Q: The target is a HECT domain-containing protein from Percomorphaceae, possibly just one domain of it: MSTKQQCKFNINRSAVWEGALRGFQRLSYDPNLMICVKFSDDMGKNEEGLDLGGPRREFLRLLMDTIARSAMFEGKENCKNLALDSTALRGDWYYISGRAIAVHGGPPPNFLSPTVFSLLVGNSANPALEDIADLELFEKVRKIL

The starting design is a 63-residue minibinder: STQLAATLFFLLQVEAGPPPDDDDESEEERERREEIYDIQEELLEEAGLDDFLEDFRRWRRRR

Structure prediction before any mutation:
């Protein structure tokens, strides 16, 4: 049985986050497939045209802006670190945000602090990882990531 | 540090994946997800982030 070639996201321009949540949490979502975005307006009328990359890029740009302003990130503009927020946890914002960053393509978003950026790109020489004093815990984290 | 714990919590939340909507998660997938949550609790405990840890445990029980 053939798998889908693209993951289709239907996005209302006034509800970008809700569309992302539904799309990334769908059972048919496959992280190995390119997403294909179709925008609609508040009246449910689909915008015409094929997603040749433009709608996908616009959706991801809008989503990155939303993530950068969220309670998950704190600090100076263009140098934000992670913050722990219970409302974001209950809404699955951490999972959706990480998935969106991975799908965005290219370098990680420029709003991230160098420390967060370095961990995201998998820099195992990052000295911050050595701050885990419990060796057993460090090894558990390293094995999963 | 609390910043490292928050960043690792975020990365582990992504690795664990979305909670399943119904019974289509295998036993092996569930065991891995629970292992990741155990590690997240250990990170929060080590960092002294007790208030968020309590909220995470409450969230976890509903999954």
């Amino acid at each position: 049985m053939s798998t889908k070639q693209q993951c289709k996201f239907n996005i209302n321009r006034s509800a970008v986050w809700e569309g992302a949540l539904r799309g990334f949490q769908r059972l048919s979502y496959d992280p190995n497939l390119m997403i294909c975005v179709k925008f609609s307006d508040d009246m449910g009328k689909n915008e015409e045209g094929l997603d040749l990359g433009g709608p996908r890029r616009e959706f991801l740009r809008l989503l990155m802006d939303t993530i950068a302003r969220s309670a998950m990130f704190e600090g100076k503009e263009n140098c934000k670190n992670l913050a722990l927020d219970s409302t974001a946890l209950r809404g699955d914002w951490y999972y959706i945000s990480g998935r969106a960053i991975a799908v965005h393509g290219g370098p990680p978003p420029n709003f991230l602090s160098p420390t967060v950026f370095s961990l995201l790109v998998g820099n195992s020489a990052n000295p911050a990882l050595e701050d885990i004093a419990d060796l057993e815990l460090f090894e558990k984290v390293r094995k999963i990531l | 540090s609390t910043q490292l714990a928050a960043t690792l919590f975020f990365l582990l939340q992504v690795e664990a994946g979305p909670p399943p909507d119904d019974d289509d998660e295998s036993e092996e997938e569930r065991e891995r997800r629970e292992e990741i949550y155990d590690i997240q609790e250990e990170l929060l405990e080590e960092a002294g982030l007790d208030d968020f840890l309590e909220d995470f445990r409450r969230w976890r029980r509903r999954r």

Where do they meet?

A: Binder helix 1 lies across a largely hydrophobic surface that includes target L82, L84, Y94, G98, L119 and L145. Helix 2 meets target L137, K140 and I144, while helix 3 covers target S86 and L89. Every structure and outcome here is a computed prediction, not a measurement.

Q: The first candidate has E to W at position 42, where the binder's glutamate touches target L137 and forms a salt bridge with K140. Is that bad news for binding?

A: No, the prediction is neutral, so the start remains the working design. Tryptophan rests against target E136, L137 and K140, and the added packing may offset the lost salt bridge.

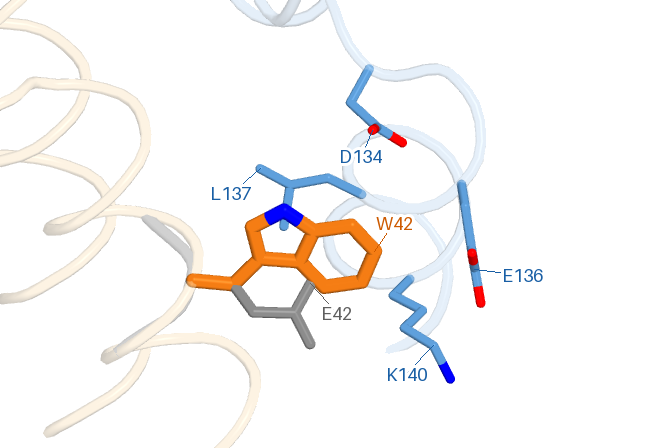
E to W at position 42 near target L137 and K140, with the old side chain gray, the new one orange and target residues blue. In every panel, a dashed line is a polar contact in that particular model; the text goes by what most predictions agree on, which may be fewer bonds.

Q: Binder F10 sits against target L82, Y94 and G98. Would you expect F to Y at position 10 to loosen the hold?

A: Yes, the predicted hold loosens greatly, and F10 stays. Tyrosine keeps those neighbors, reaches target L120, and hydrogen bonds to S97 and the G98 backbone. Burying a hydroxyl in this snug spot probably costs more than those bonds repay.

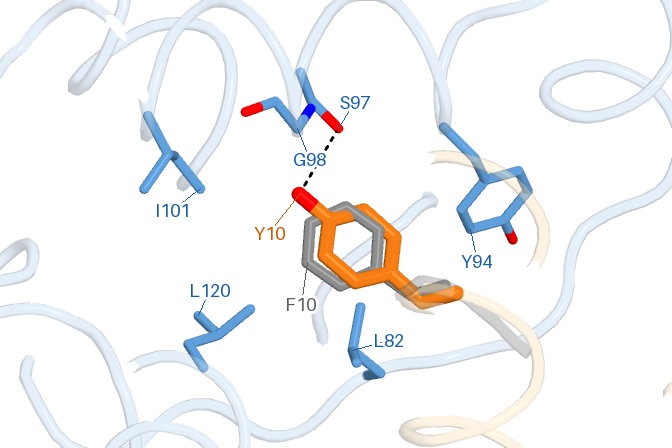
F to Y at position 10, with target L82, Y94, S97 and G98.

Q: Binder L8 touches target I132 and V141. Does L to G at position 8, with F to L at position 10 beside target Y94, make the binder less effective?

A: Yes, it is predicted to bind less effectively, so neither is kept. Leucine retains the ring's partners, but glycine has no stable contact. Lost bulk at either site, or a floppier helix, could be responsible.

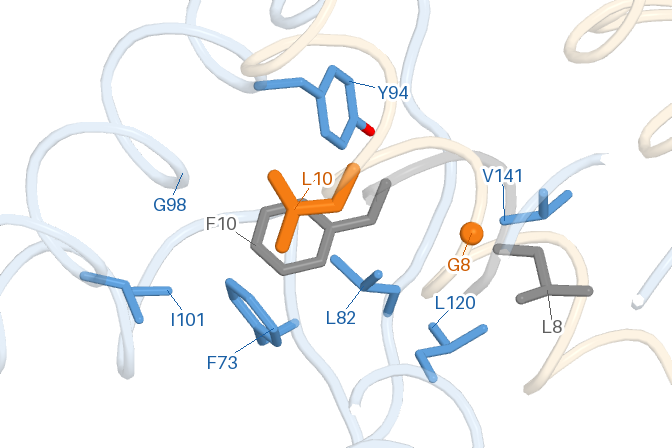
L to G at position 8 and F to L at position 10, with target L82, Y94 and V141.

Q: Take L to E at position 11, L to W at position 44 and D to H at position 55. Binder L11 touches target L119, L120 and L145, binder L44 grazes target L84, and binder D55 hydrogen bonds to target S86. How does this candidate's affinity compare with the working design's?

A: It falls far short in the prediction and is dropped. No reliable bound arrangement emerges, so contacts cannot explain the loss or single out a mutation.

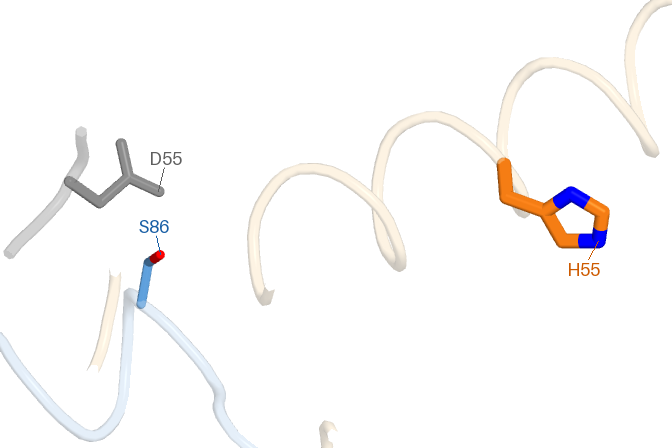
D to H at position 55 near target S86, with the candidate laid onto the earlier design's pose.

Q: Binder T7 touches target V116 and L119, while binder W59 leans on target L89 and hydrogen bonds to its backbone. Do T to S at position 7 and W to F at position 59 improve recognition?

A: Yes, predicted recognition improves, and both enter the working design. Serine only brushes the target, phenylalanine stays on target L89 without the hydrogen bond, and binder F9 shifts from target Y94 to L89. Smaller side chains may let the helices settle better, though neither mutation can take sole credit.

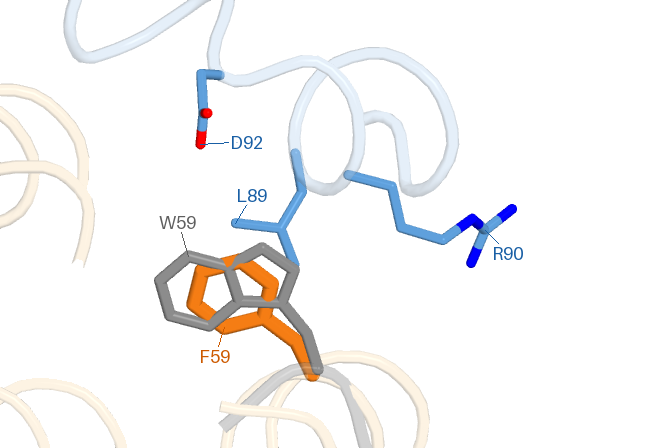
W to F at position 59, with target L89, R90 and D92.

Q: Binder L4 touches target A128 and D131, binder V14 target G98, and binder P18 target Y95. Are L to T at position 4, V to E at position 14 and P to W at position 18 bad news?

A: Yes, predicted binding suffers badly, and none is kept. Threonine hydrogen bonds to target D131, glutamate lies against target L119, and tryptophan covers target Y94 and Y95. Binder F10 also loses target G98. A carboxylate on hydrophobic surface or an altered loop might be displacing helix 1.

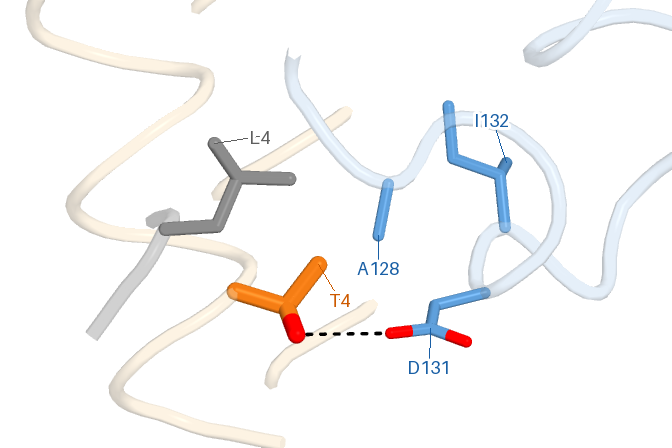
L to T at position 4, with target A128, D131 and I132.

Q: Binder L8 now touches target L129, I132 and V141, binder V14 still meets target G98, and binder F52 covers target L84, D85 and L89. Would L to M at position 8, V to W at position 14 and F to I at position 52 loosen the hold?

A: Yes, the modelled hold is far weaker, so all are dropped. The binder cannot be placed with confidence. Tryptophan crowding target G98 is plausible, but only a guess.

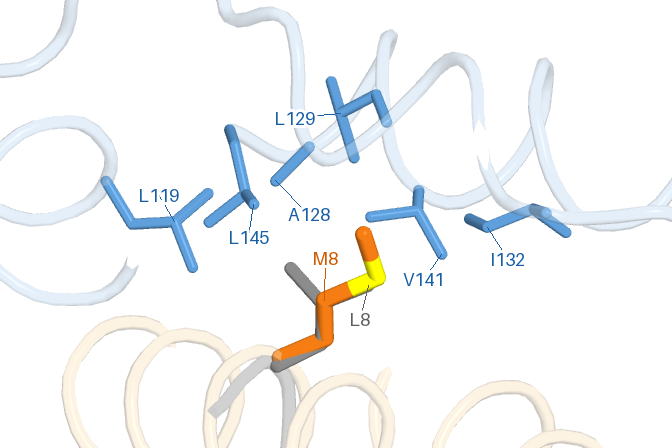
L to M at position 8, with target L129, I132 and V141.

Q: At that same leucine, does L to I at position 8 alone make the binder less effective?

A: No, it is predicted to be about equally effective, and L8 stays. Isoleucine also reaches target L129, I132 and V141, suggesting that this patch accepts either branching pattern.

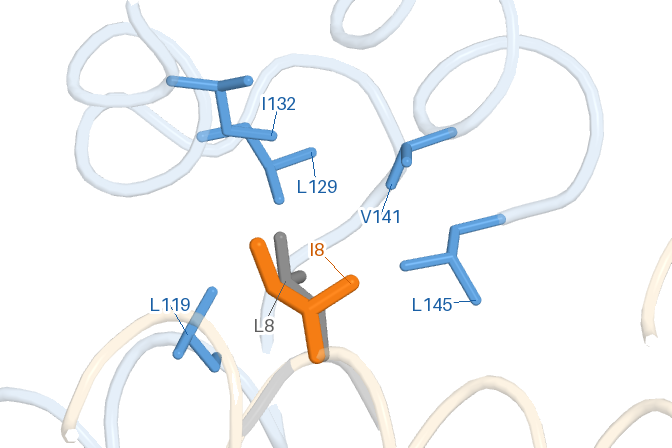
L to I at position 8, with target L129, I132 and V141.

Q: Binder F59 rests on target L89. How does F to K at position 59 compare with the working design?

A: Its predicted affinity falls short, so F59 stays. Lysine lies along target L89 and R90 and forms a salt bridge with D92, but binder R63 loses its own bridge there. The candidate seems to give up an aromatic ring merely to swap ion pairs.

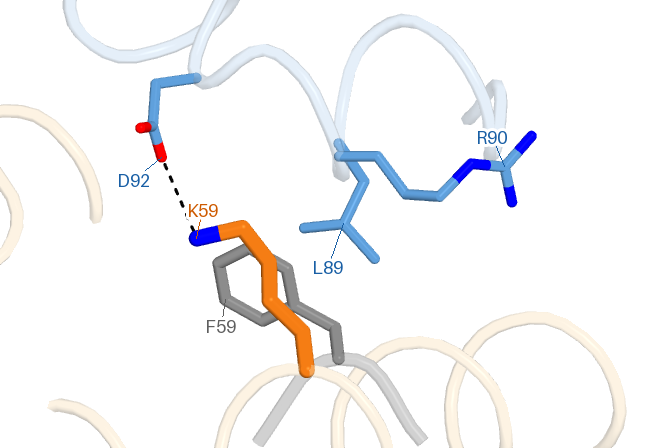
F to K at position 59, with target L89, R90 and D92.

Q: Binder E46 sits near target D134, another negative charge. Does E to Q at position 46 improve recognition?

A: No, computed recognition is essentially unaffected, and E46 stays. Glutamine hydrogen bonds to target D134, but binder E42 now lies near that aspartate, so the repulsion may simply have moved.

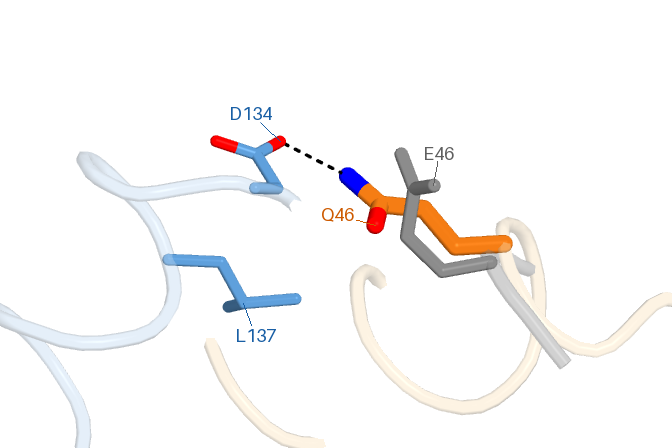
E to Q at position 46, with target D134 and L137.

Q: Binder A6 touches target L84, binder F10 target L82, Y94 and G98, and binder F52 target L84, D85 and L89. Are A to I at position 6, F to I at position 10 and F to Y at position 52 bad news?

A: Yes, predicted binding drops sharply, and none is kept. Binder I6 moves to target A83, binder I10 misses target G98, and binder Y52 retains only target L84. Thinner packing at both phenylalanine sites is a likely cause, though the effects cannot be separated.

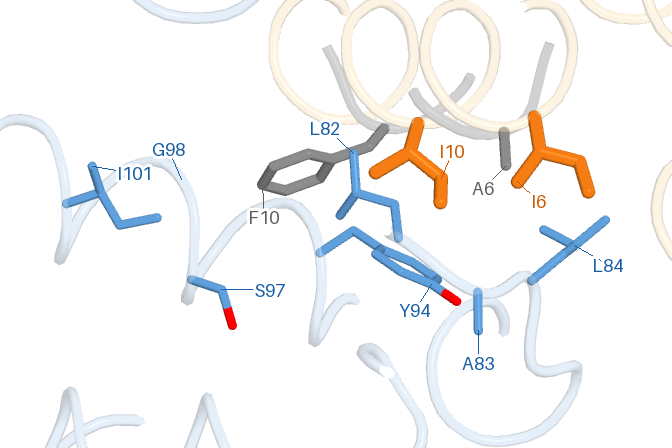
A to I at position 6 and F to I at position 10, with target L82, A83, L84 and Y94.

Q: Binder S7 skims target L82, V116 and L119. Would S to K at position 7 loosen the hold, together with F to N at position 52, over target L84, D85 and L89?

A: Yes, the expected hold loosens greatly, so both are dropped. Lysine gains a salt bridge with target E130, and asparagine hydrogen bonds to the target L84 backbone but leaves D85 and L89. Binder D55 also loses its hydrogen bond to target S86. The new polar contacts apparently cannot replace what helix 3 gives up.

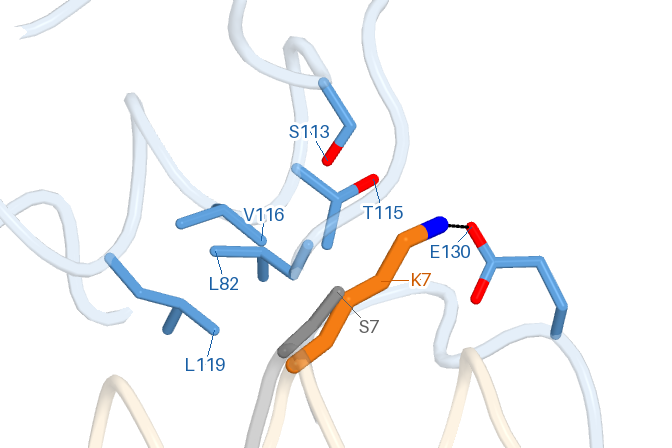
S to K at position 7, with target L82, V116 and E130.

Q: With binder A6 on target L84 and binder L8 on target L129, I132 and V141, do A to W at position 6 and L to I at position 8 make the binder less effective?

A: No, modelled binding is about equal, and the working design stands. Tryptophan spans target L82 and L84, while isoleucine meets target I132 and V141. Position 6 seems to have room for bulk without rewarding it.

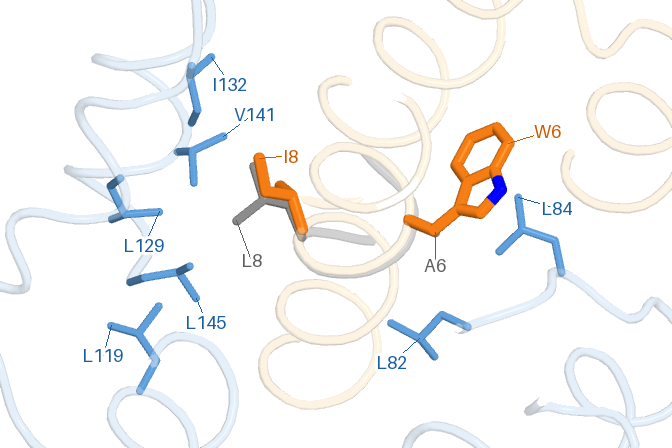
A to W at position 6 and L to I at position 8, with target L82, L84, I132 and V141.

Q: Binder P18, in the loop after helix 1, touches target Y95. How does P to F at position 18 compare in affinity?

A: It is predicted to fall far short of the working design, so P18 stays. Phenylalanine keeps target Y95 and adds D92, so the contacts do not explain the loss. Proline restricts the backbone and may hold this loop in a useful shape.

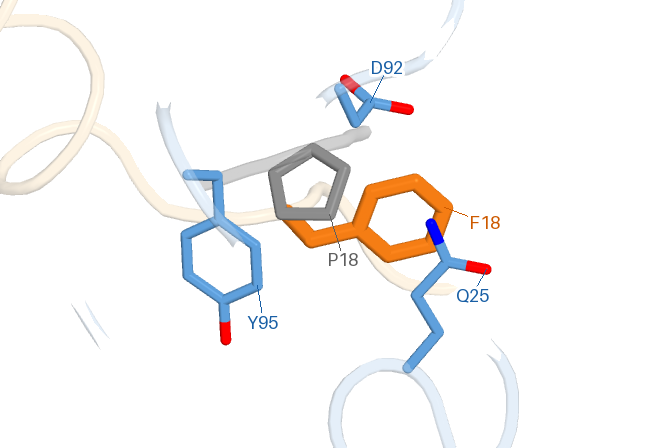
P to F at position 18, with target Q25, D92 and Y95.

Q: Binder L43, in helix 2, lies against target L137 and V141. Does L to M at position 43 improve recognition?

A: Yes, predicted recognition improves, and M43 joins the working design. Methionine itself keeps only target L137. However, binder F10 and L11 gain target V116 and binder V14 gains target L120, while binder L4 and L8 shed some contacts. The flexible side chain may let helix 1 reseat.

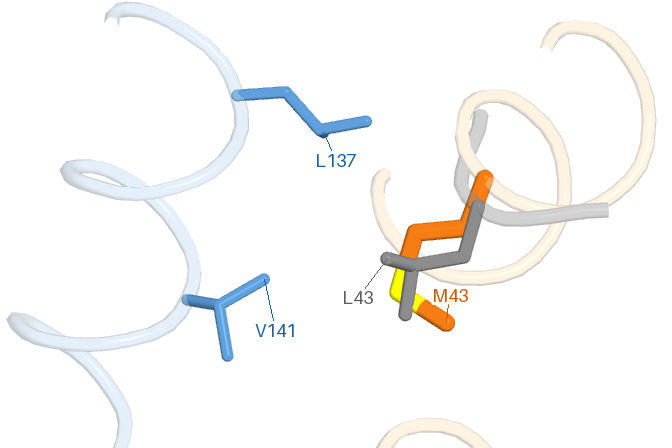
L to M at position 43, with target L137 and V141.

Q: Binder E45, also in helix 2, makes no lasting contact with the target. Is E to R at position 45 bad news?

A: No, it is neutral news in the prediction, and the working design is unchanged. Arginine does not engage the target either, which probably explains why reversing the charge matters so little.

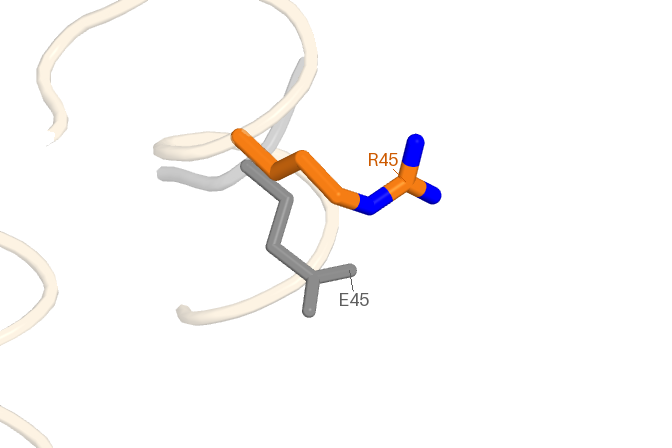
E to R at position 45, with no target residue close enough to draw.

Q: Binder L11 now touches target V116, L119, L120 and L145. Binder E42 touches target L137, pairs with K140 and sits near D134. Would L to K at position 11, E to Q at position 42 and, away from the interface, E to R at position 45 loosen the hold?

A: No, the predicted hold tightens, and all three are carried forward. Lysine lies along target L119 and L145 and hydrogen bonds to the L119 backbone. Glutamine keeps target L137 and hydrogen bonds to K140 without putting a negative charge near D134. Either could explain the gain, while the arginine, neutral alone and still out of contact, probably adds little.

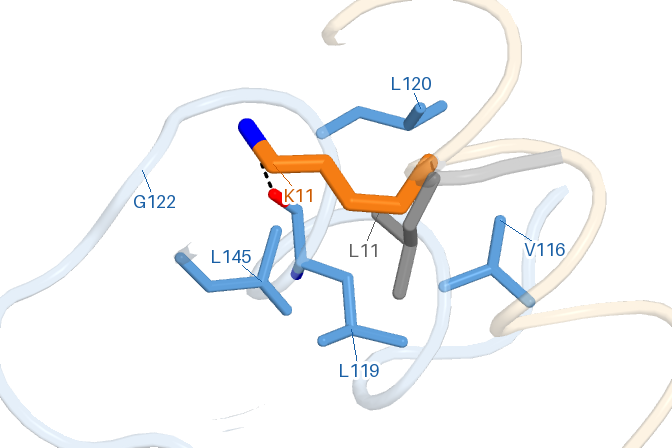
L to K at position 11, with target V116, L119, L120 and L145.

Q: Binder K11 holds target L119 and L145, binder V14 meets target G98, and binder I39 touches target K140 and I144. Do K to M at position 11, V to I at position 14 and I to V at position 39 make the binder less effective?

A: Yes, far less effective by prediction, so none is kept. Methionine touches target L119, L120 and L145 but lacks the backbone hydrogen bond, and the other two retain their partners. Binder F10 loses target V116. The missing bond or extra bulk at position 14 may contribute, but the contacts do not clearly explain so large a drop.

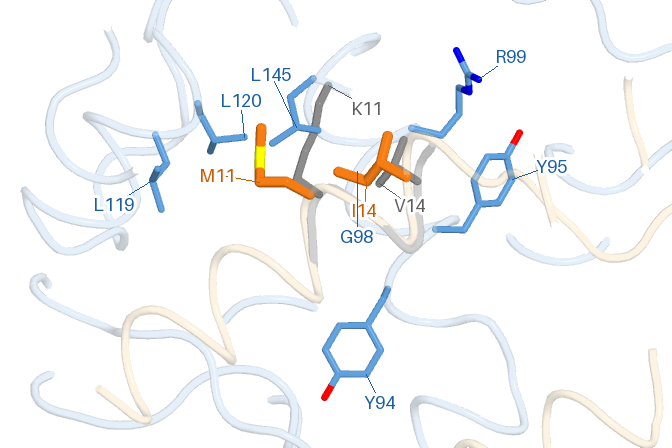
K to M at position 11 and V to I at position 14, with target G98, L119, L120 and L145.

Q: Which design comes out best overall?

A: This one, predicted to bind far better than the start: STQLAASLFFKLQVEAGPPPDDDDESEEERERREEIYDIQEQMLREAGLDDFLEDFRRFRRRR

Its new residues are S7, K11, Q42, M43, R45 and F59, and its interface is modelled with confidence.

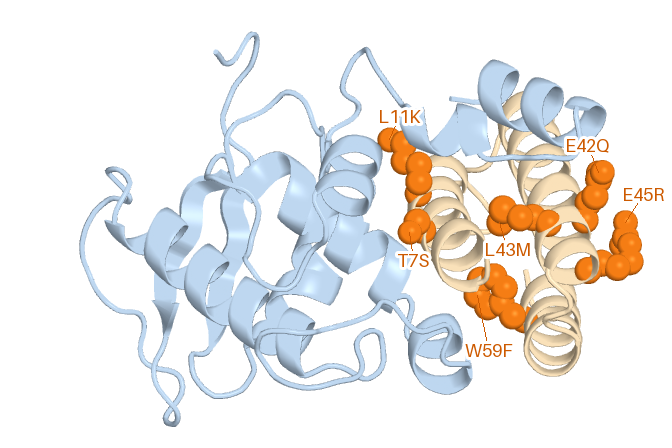
The final complex, with the target pale blue, the binder pale orange and side chains that differ from the start as orange spheres.

Q: What does this target want from a binder?

A: The predictions favor a hydrophobic center with well-placed polar groups around it. On helix 1, that means phenylalanine at position 10 against target L82, Y94 and G98, leucine or isoleucine at position 8 near target I132, and a compact valine at position 14. Proline at position 18 suits the loop beside target Y95. On helix 3, phenylalanines at positions 52 and 59 cover the patch around target L84 and L89, and on helix 2, methionine at position 43 is favored against target L137.

A small serine at position 7, a lysine at position 11 reaching the target L119 backbone, and an uncharged glutamine at position 42 beside target K140 are also favored, though each is supported only in combination. Positions 6, 45 and 46 appear more forgiving.

The predictions argue against tyrosine at position 10, phenylalanine at position 18 and lysine at position 59. Less certainly, because the mutations come in groups, they disfavor glycine at position 8, glutamate at position 11, larger residues at position 14, and other replacements of binder F10 or F52. A new hydrogen bond or salt bridge is generally not expected to help if it costs the aromatic packing.